Nanobody substitutions at the N-terminal surface of a thioredoxin domain-containing protein

The binder covered a surface near the N-terminus of a thioredoxin domain-containing protein from Batrachochytrium dendrobatidis. The site consisted mainly of a short strand, an acidic loop and the helix that follows them. All structures and outcomes described here were computed rather than measured, so experiments might show different effects on binding.

Target sequence: MVTPGTTIEAGDDLDAILRQAHHIPVIVDFYADWCGPCRILGPVLEKLVSANGKCILVKVNIDEAQEVSSRYQIASLPTVAAFRDGVLVDSFLGSRDPTFIKEFIEKISK

Starting binder, a 114-residue nanobody: QVQLVESGGGLVQAEGSLRLSCLVSGDLSNVLAMGWYRQAPGKQREFVARIAVDDIIVYADSVRGRFTISKDNSKKTLYLQMGSLQPEDTAVYYCRLLRRRIYWGQGTQVTVSS

Structure prediction before any mutation:
Amino acid sequence: MVTPGTTIEAGDDLDAILRQAHHIPVIVDFYADWCGPCRILGPVLEKLVSANGKCILVKVNIDEAQEVSSRYQIASLPTVAAFRDGVLVDSFLGSRDPTFIKEFIEKISK
Amino acid sequence: QVQLVESGGGLVQAEGSLRLSCLVSGDLSNVLAMGWYRQAPGKQREFVARIAVDDIIVYADSVRGRFTISKDNSKKTLYLQMGSLQPEDTAVYYCRLLRRRIYWGQGTQVTVSS
């Protein structure tokens, strides 16, 4: 069972989470430990998703999730993708300021 | 909080079989998936098999048809039945569990001799 406003570290388990989220939007942060901007983005995403309370943040370390990263064609980091009912509905690349991220989360949560 | 202990590894001849077990203890609420990964010397850890909480199973292409993942909830144990083993299957095999985060076992060595 998945809980809105929480963060899950998923690896290759992303599809399992997408199936369990039924109607709850899922925001996925594809990152790596060596990625400097990812280290800035991750905590901001986690805080803003928690404050929003209507969607789930899933973190995917591409070095530990090569099958998922290849299937979604992750070519640059960080990549943030949003899913609703298992379907990709929006995404952005790179670290962004908190106002942009908050608006992204609010749009997905409608 | 969650502990995973693998067993059942060992030395086996090519075309042989092994069954790995992973005993799970601790807080098992909201487990979303369990699975097996492996790491050969000098290589990255790679996915082998996963069973999700909704019982959907996925296998890596390299093991499909030869390996079977299963679980016994009453024994809190995840299994990997490995058949038709080849030298390329030689690796340390890790049990993995997803709750809010990923938990790993210590690994069990599987060595397949020709």

Residues are numbered sequentially along each chain, not by an antibody scheme, and belong to the binder unless marked as the target's. In the starting model, all three binding loops reached the target. CDR3 lay along the strand at target I8 to A10, CDR2 met target R19 and Q20 on the helix, and L32 of CDR1 rested against target V2 and I8. Target D13, in the acidic loop, formed salt bridges with both R50 and R96.

Variant 1. With L28T and A33T in CDR1 and V58E in CDR2, the nanobody was predicted to bind far better than the starting design, and it became the running best. A33 had simply rested against target D13, whereas threonine kept that contact and added a hydrogen bond. Position 28 had no stable contact before or after, E58 only grazed target R19, and framework residue Y37 lost its hydrogen bond to target D12. A small hydroxyl-bearing side chain suits a neighboring carboxylate, which makes T33 a plausible contributor, although none of the three substitutions was tested alone.

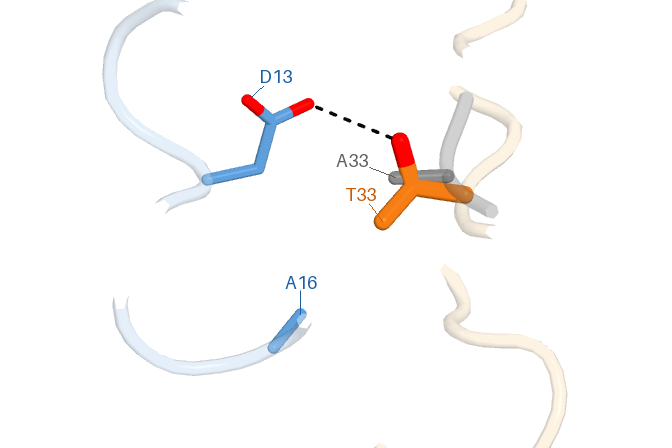
A33T beside target D13 and A16, with the old side chain in gray, the new one in orange and target residues in blue. Each close-up shows one of several predicted models, with close polar atoms joined by dashes; the description keeps to bonds found in a majority of the models.

Variant 2. L98N in CDR3 improved predicted binding and was carried forward. Leucine had lain against target I8, A10, D13 and I17. Asparagine instead formed hydrogen bonds to the backbone of target E9 and to target D13. Nearby, L32 gained packing against target I8 and I17, and R101 against target E9. The position therefore appeared to favor an amide able to satisfy polar groups on the strand and loop, while L32 covered the hydrophobic residues.

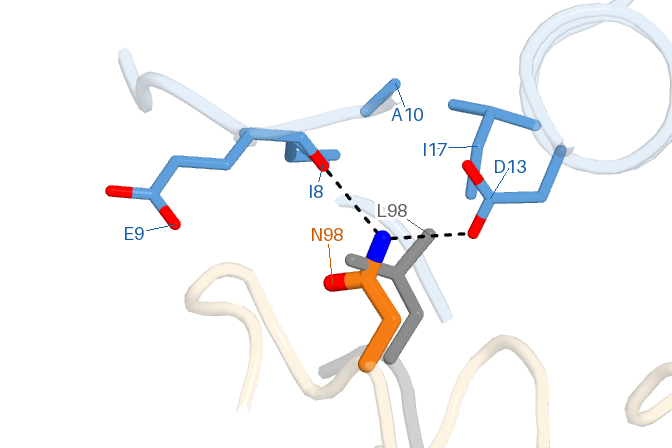
L98N with target I8, E9, A10, D13 and I17.

Variant 3. The combination of L32D in CDR1 with N98Q and R101E in CDR3 was predicted to bind far worse than the running best and was discarded. The variant could not be placed reliably on the target, so its new contacts were unknown. Aspartate put a charge where leucine had met target I8 and I17, glutamine lengthened the hydrogen-bonding side chain at 98, and glutamate reversed the charge that had paired with target E9. Any of these could have contributed.

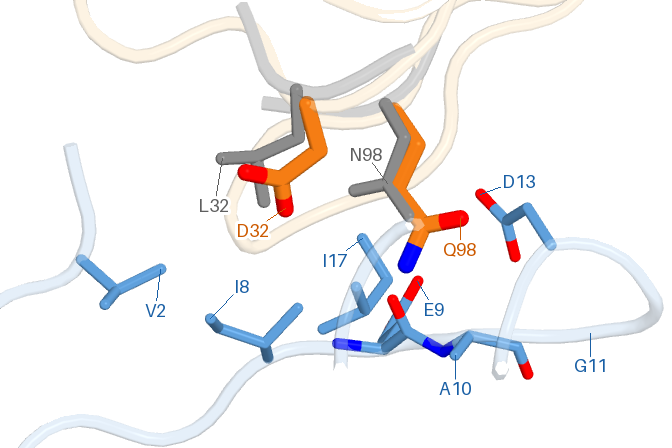
N98Q and L32D laid onto the earlier design's pose, with target V2, I8 to G11, D13 and I17.

Variant 4. R96Q in CDR3 left predicted binding about the same, and the running best was retained. The arginine's salt bridge to target D13 disappeared, and glutamine found no lasting partner, while framework residue Q44 gained a hydrogen bond to target Q66. The bridge seemed dispensable, perhaps because T33 and N98 already engaged the same aspartate.

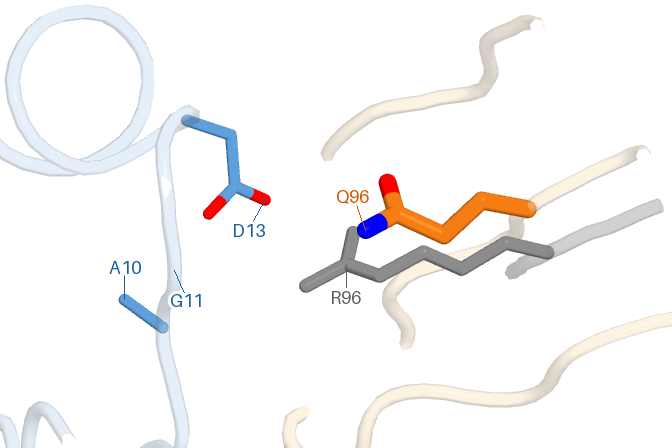
R96Q near target A10, G11 and D13.

Variant 5. N30A in CDR1 together with R101P in CDR3 gave far worse predicted binding, and neither was kept. No dependable model of the complex emerged. N30 had only brushed target M1, whereas R101 had packed against target E9 and formed a salt bridge with it. Proline removes that charge and restricts the backbone, so it may have disturbed CDR3 along the strand, but its effect was not separated from that of N30A.

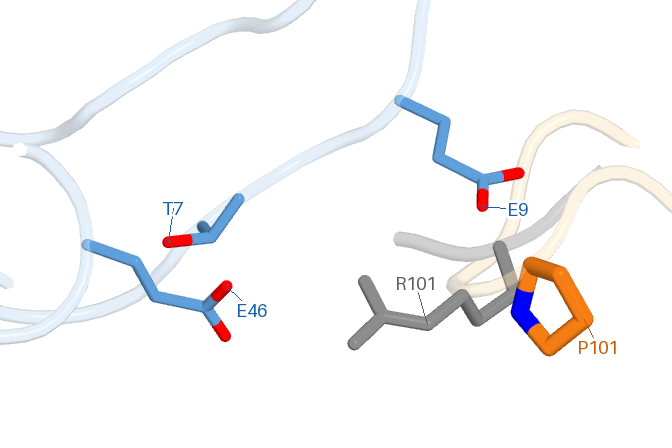
R101P superimposed on the earlier design's pose, with target T7, E9 and E46.

Variant 6. The single CDR1 substitution L32N was predicted to bind worse and was set aside. Leucine had contacted both target I8 and I17, but asparagine reached only the latter. D54 also lost its hydrogen bond and packing with target Q20. A polar amide was probably a poor match for two isoleucines, in contrast to position 98, where the same exchange had found hydrogen-bonding partners.

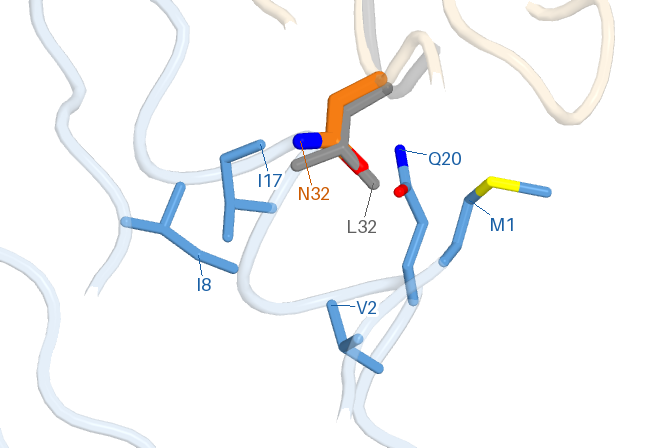
L32N among target M1, V2, I8, I17 and Q20.

Variant 7. Pairing D54N in CDR2 with R101Q in CDR3 worsened predicted binding, so the running best stood. D54 had formed a salt bridge with target R19 and a hydrogen bond with target Q20, and R101 had paired with target E9. Neither neutral replacement held a stable contact. I56 also came away from target R19, and I102 lost its backbone hydrogen bond to target E9. A new salt bridge from E58 to target R19 and a backbone hydrogen bond from L32 to target Q20 evidently did not compensate. The result suggested that at least one of the two charges mattered.

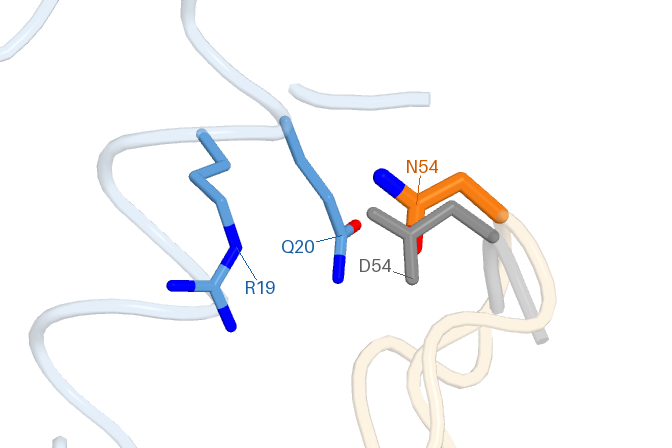
D54N beside target R19 and Q20.

Variant 8. A design carrying R50I and D54L in CDR2 and R96F in CDR3 was predicted to bind far worse and was dropped. Its position on the target was too uncertain to assign contacts. The original residues had formed salt bridges with target D12, R19 and D13, respectively. Three hydrophobic replacements would probably leave these charged groups poorly satisfied, although the share of each substitution was unresolved.

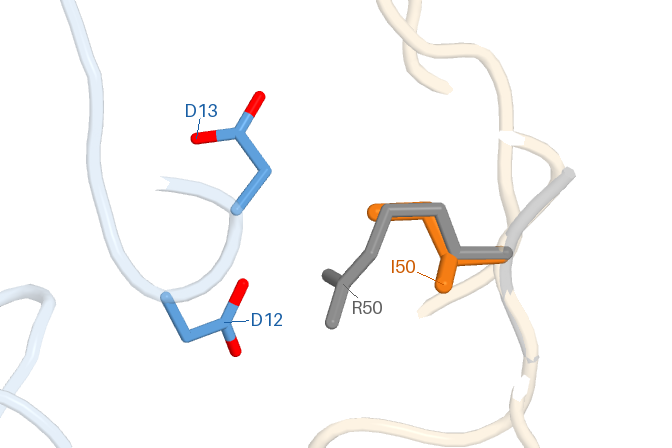
R50I laid onto the earlier design's pose, with target D12 and D13.

Variant 9. L32I in CDR1 and N98I in CDR3 made predicted binding far worse and were not adopted. I32 lay against target I8, A16 and I17. I98 contacted target A10 and D13 but could not make the asparagine's two hydrogen bonds. Target E9 also lost its packing with R101 and its bond to the I102 backbone, though R50 and R96 each gained a polar contact. Weaker pairing along the strand was one possible cause, but this variant could not assign the loss to either substitution.

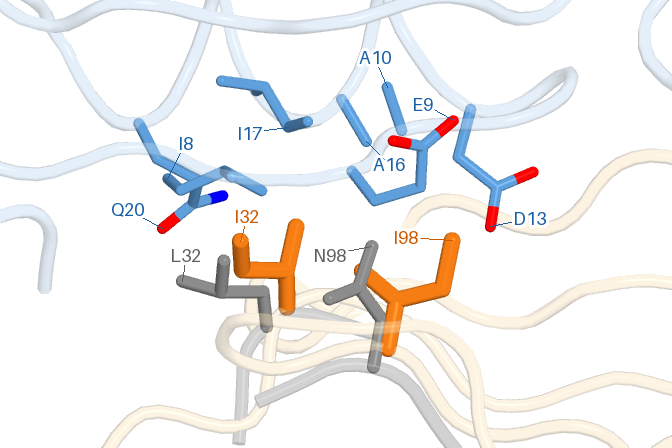
N98I and L32I with target I8 to A10, D13, A16, I17 and Q20.

Variant 10. N30Y in CDR1 made no appreciable difference to predicted binding and was not carried forward. Like asparagine, tyrosine made only glancing contact with target M1. The larger ring apparently found little to engage at this edge of the interface.

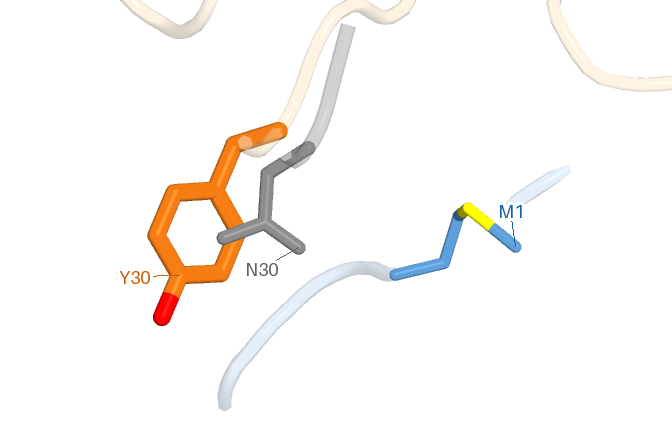
N30Y next to target M1.

Variant 11. With R50V in CDR2 and R101A in CDR3, the nanobody was predicted to bind far worse, leaving the running best unchanged. R50 had held target D12 through a salt bridge and a hydrogen bond to its backbone, and had packed against target D13. Valine scarcely reached target D13, and A101 lost the contacts with target E9. Hydrogen bonds from D54 and the I102 backbone were lost too, while L32, Q44 and F47 gained contacts. Removing two positive charges facing an acidic surface was a likely explanation, although their individual costs were unknown.

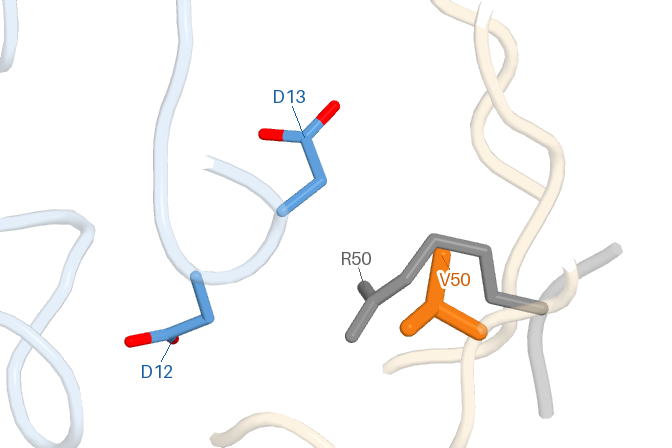
R50V beside target D12 and D13.

Variant 12. L32I alone, in CDR1, was predicted to bind far worse and was rejected. Isoleucine still packed against target I8 and I17 and added a backbone hydrogen bond to target Q20. Elsewhere, D54 lost its contacts with target Q20 and R50 its packing against target D13, while Q44, R50 and R96 gained polar contacts. These mixed changes did not explain so large a loss, although branching close to the backbone may have altered how the loop sat. The result showed that the loss in variant 9 could not be attributed simply to N98I.

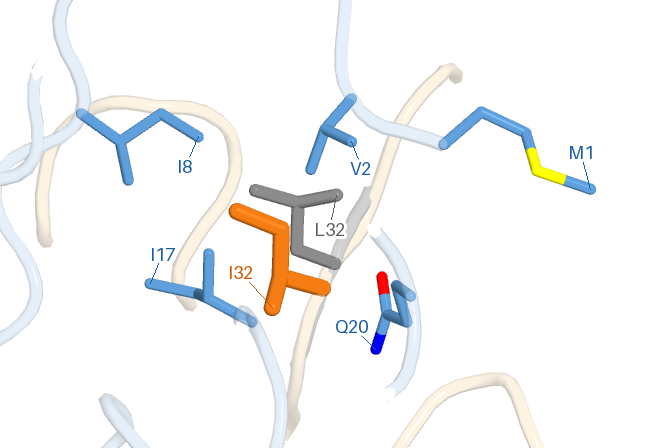
L32I among target M1, V2, I8, I17 and Q20.

Variant 13. Predicted binding was essentially unchanged by D55G in CDR2, and the running best kept its aspartate. Neither residue made a persistent contact with the target, consistent with a position that contributed little despite lying next to D54.

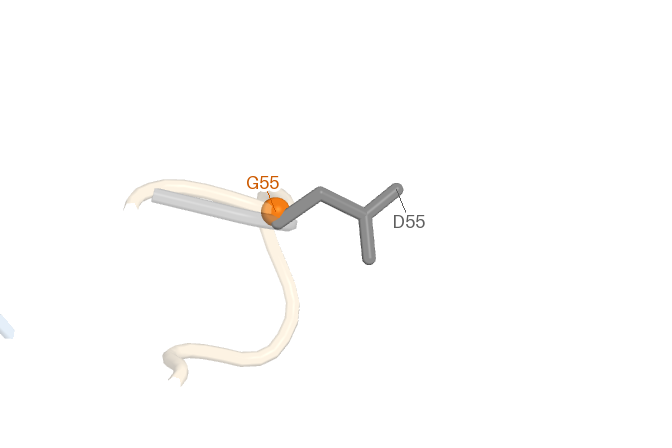
D55G, with no target residue close enough to be drawn.

Variant 14. The CDR3 substitutions R100T and I102Q led to worse predicted binding and were not retained. Threonine preserved the backbone-to-backbone hydrogen bond with target E9 but lost the arginine's contacts with target T3, T6 and I8. I102 had packed against target E9 and A10 and bonded to the former through its backbone, whereas glutamine only skimmed target E9 to G11. Poorer packing along the strand may have been responsible, with either position contributing.

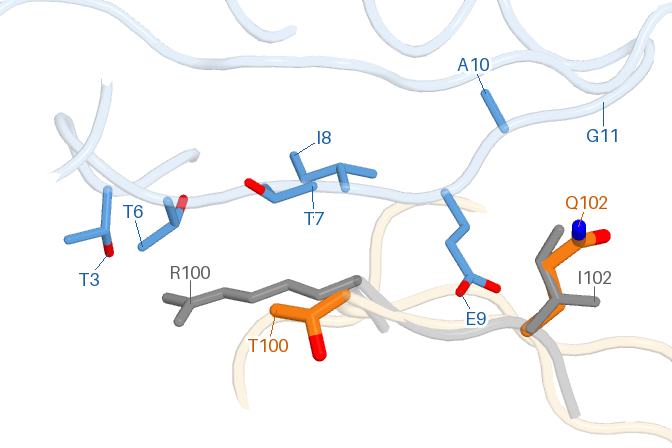
R100T and I102Q with target T3 and T6 to G11.

Variant 15. V53G in CDR2 combined with R100G in CDR3 was predicted to bind better, and this design became the running best. At position 53, packing against target Q20 gave way to a backbone hydrogen bond, and the L32 backbone also bonded to that glutamine. G100 lost the arginine's contacts with target T3, T6 and I8 but kept the backbone pairing with target E9. D54 lost its hydrogen bond to target Q20, and R101 its packing against target E9. The glycines may have let the backbone settle more favorably, though neither was tested alone. The R100 side chain was dispensable in this setting, which pointed tentatively to I102Q, or to threonine itself, as the liability in variant 14.

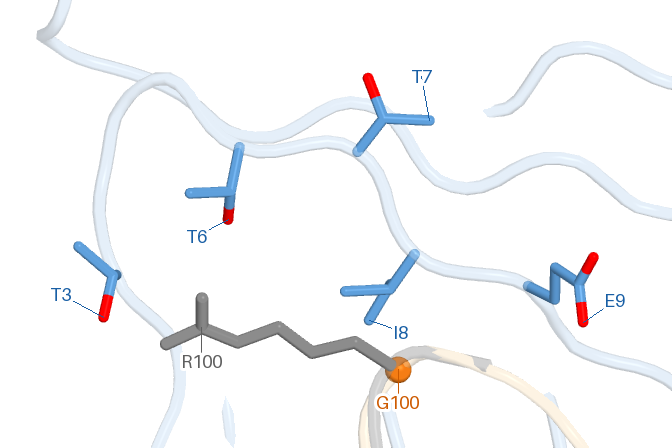
R100G with target T3 and T6 to E9.

Variant 16. Adding N30Y in CDR1 and I102Y in CDR3 to the new running best worsened predicted binding, and both were discarded. Y30 made only marginal contact, with target T3. Y102 kept the packing against target E9 and A10 and added hydrogen bonds to target D13 and the backbone of target G11, but its own backbone no longer bonded to target E9. D54 also lost its salt bridge to target R19 and its packing against target Q20. Since N30Y had been neutral in an earlier background, the likelier cause was the bulky ring at 102, which may have shifted the binder.

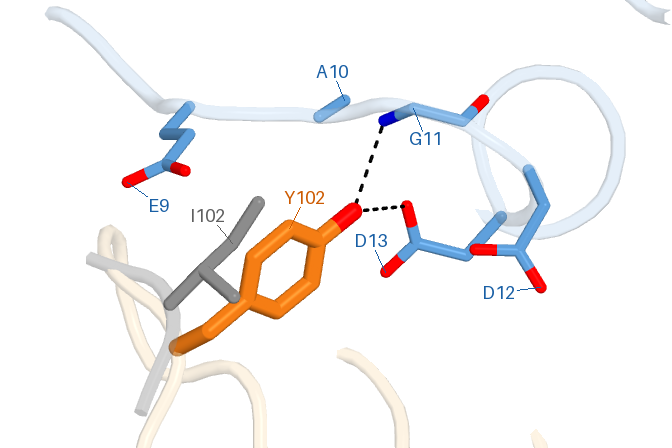
I102Y with target E9, A10, G11, D12 and D13.

The best design overall was variant 15, which carried L28T, A33T, V53G, V58E, L98N and R100G. It was predicted to bind far better than the starting nanobody, and its interface was modelled with confidence.

Final sequence: QVQLVESGGGLVQAEGSLRLSCLVSGDTSNVLTMGWYRQAPGKQREFVARIAGDDIIEYADSVRGRFTISKDNSKKTLYLQMGSLQPEDTAVYYCRLNRGRIYWGQGTQVTVSS

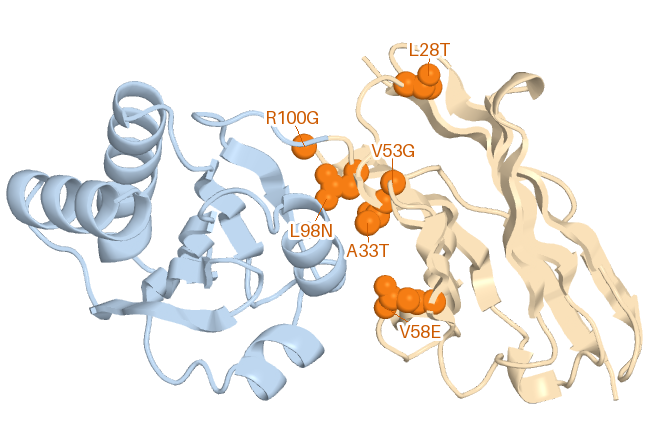
The whole final complex, with the target in pale blue, the binder in pale orange and side chains that differ from the start as orange spheres.

Taken together, the predictions favored a largely polar interface with a few closely fitted hydrophobic residues. At the acidic loop, they favored short hydrogen-bonding side chains, T33 and N98, around target D13, with the positive R50 and the framework's Y37 engaging target D12. Only N98 was shown to be an improvement on its own. Along the strand, the preferred design bonded to target E9 through N98 and the backbones of G100 and I102, with the aliphatic side chain at 102 covering target E9 and A10. At the helix, it placed leucine at 32 against target I17, glycine at 53 beside target Q20, and the acidic D54 and E58, together with I56, around target R19.

The predictions disfavored replacing L32 with asparagine or even isoleucine. They also disfavored every combination that removed the charge of R50, D54 or R101, or put glutamine or tyrosine at 102, although these changes were never isolated and R101 had no steady contact in the final model. Positions 30, 55 and 96 tolerated the single substitutions tried but offered no predicted gain.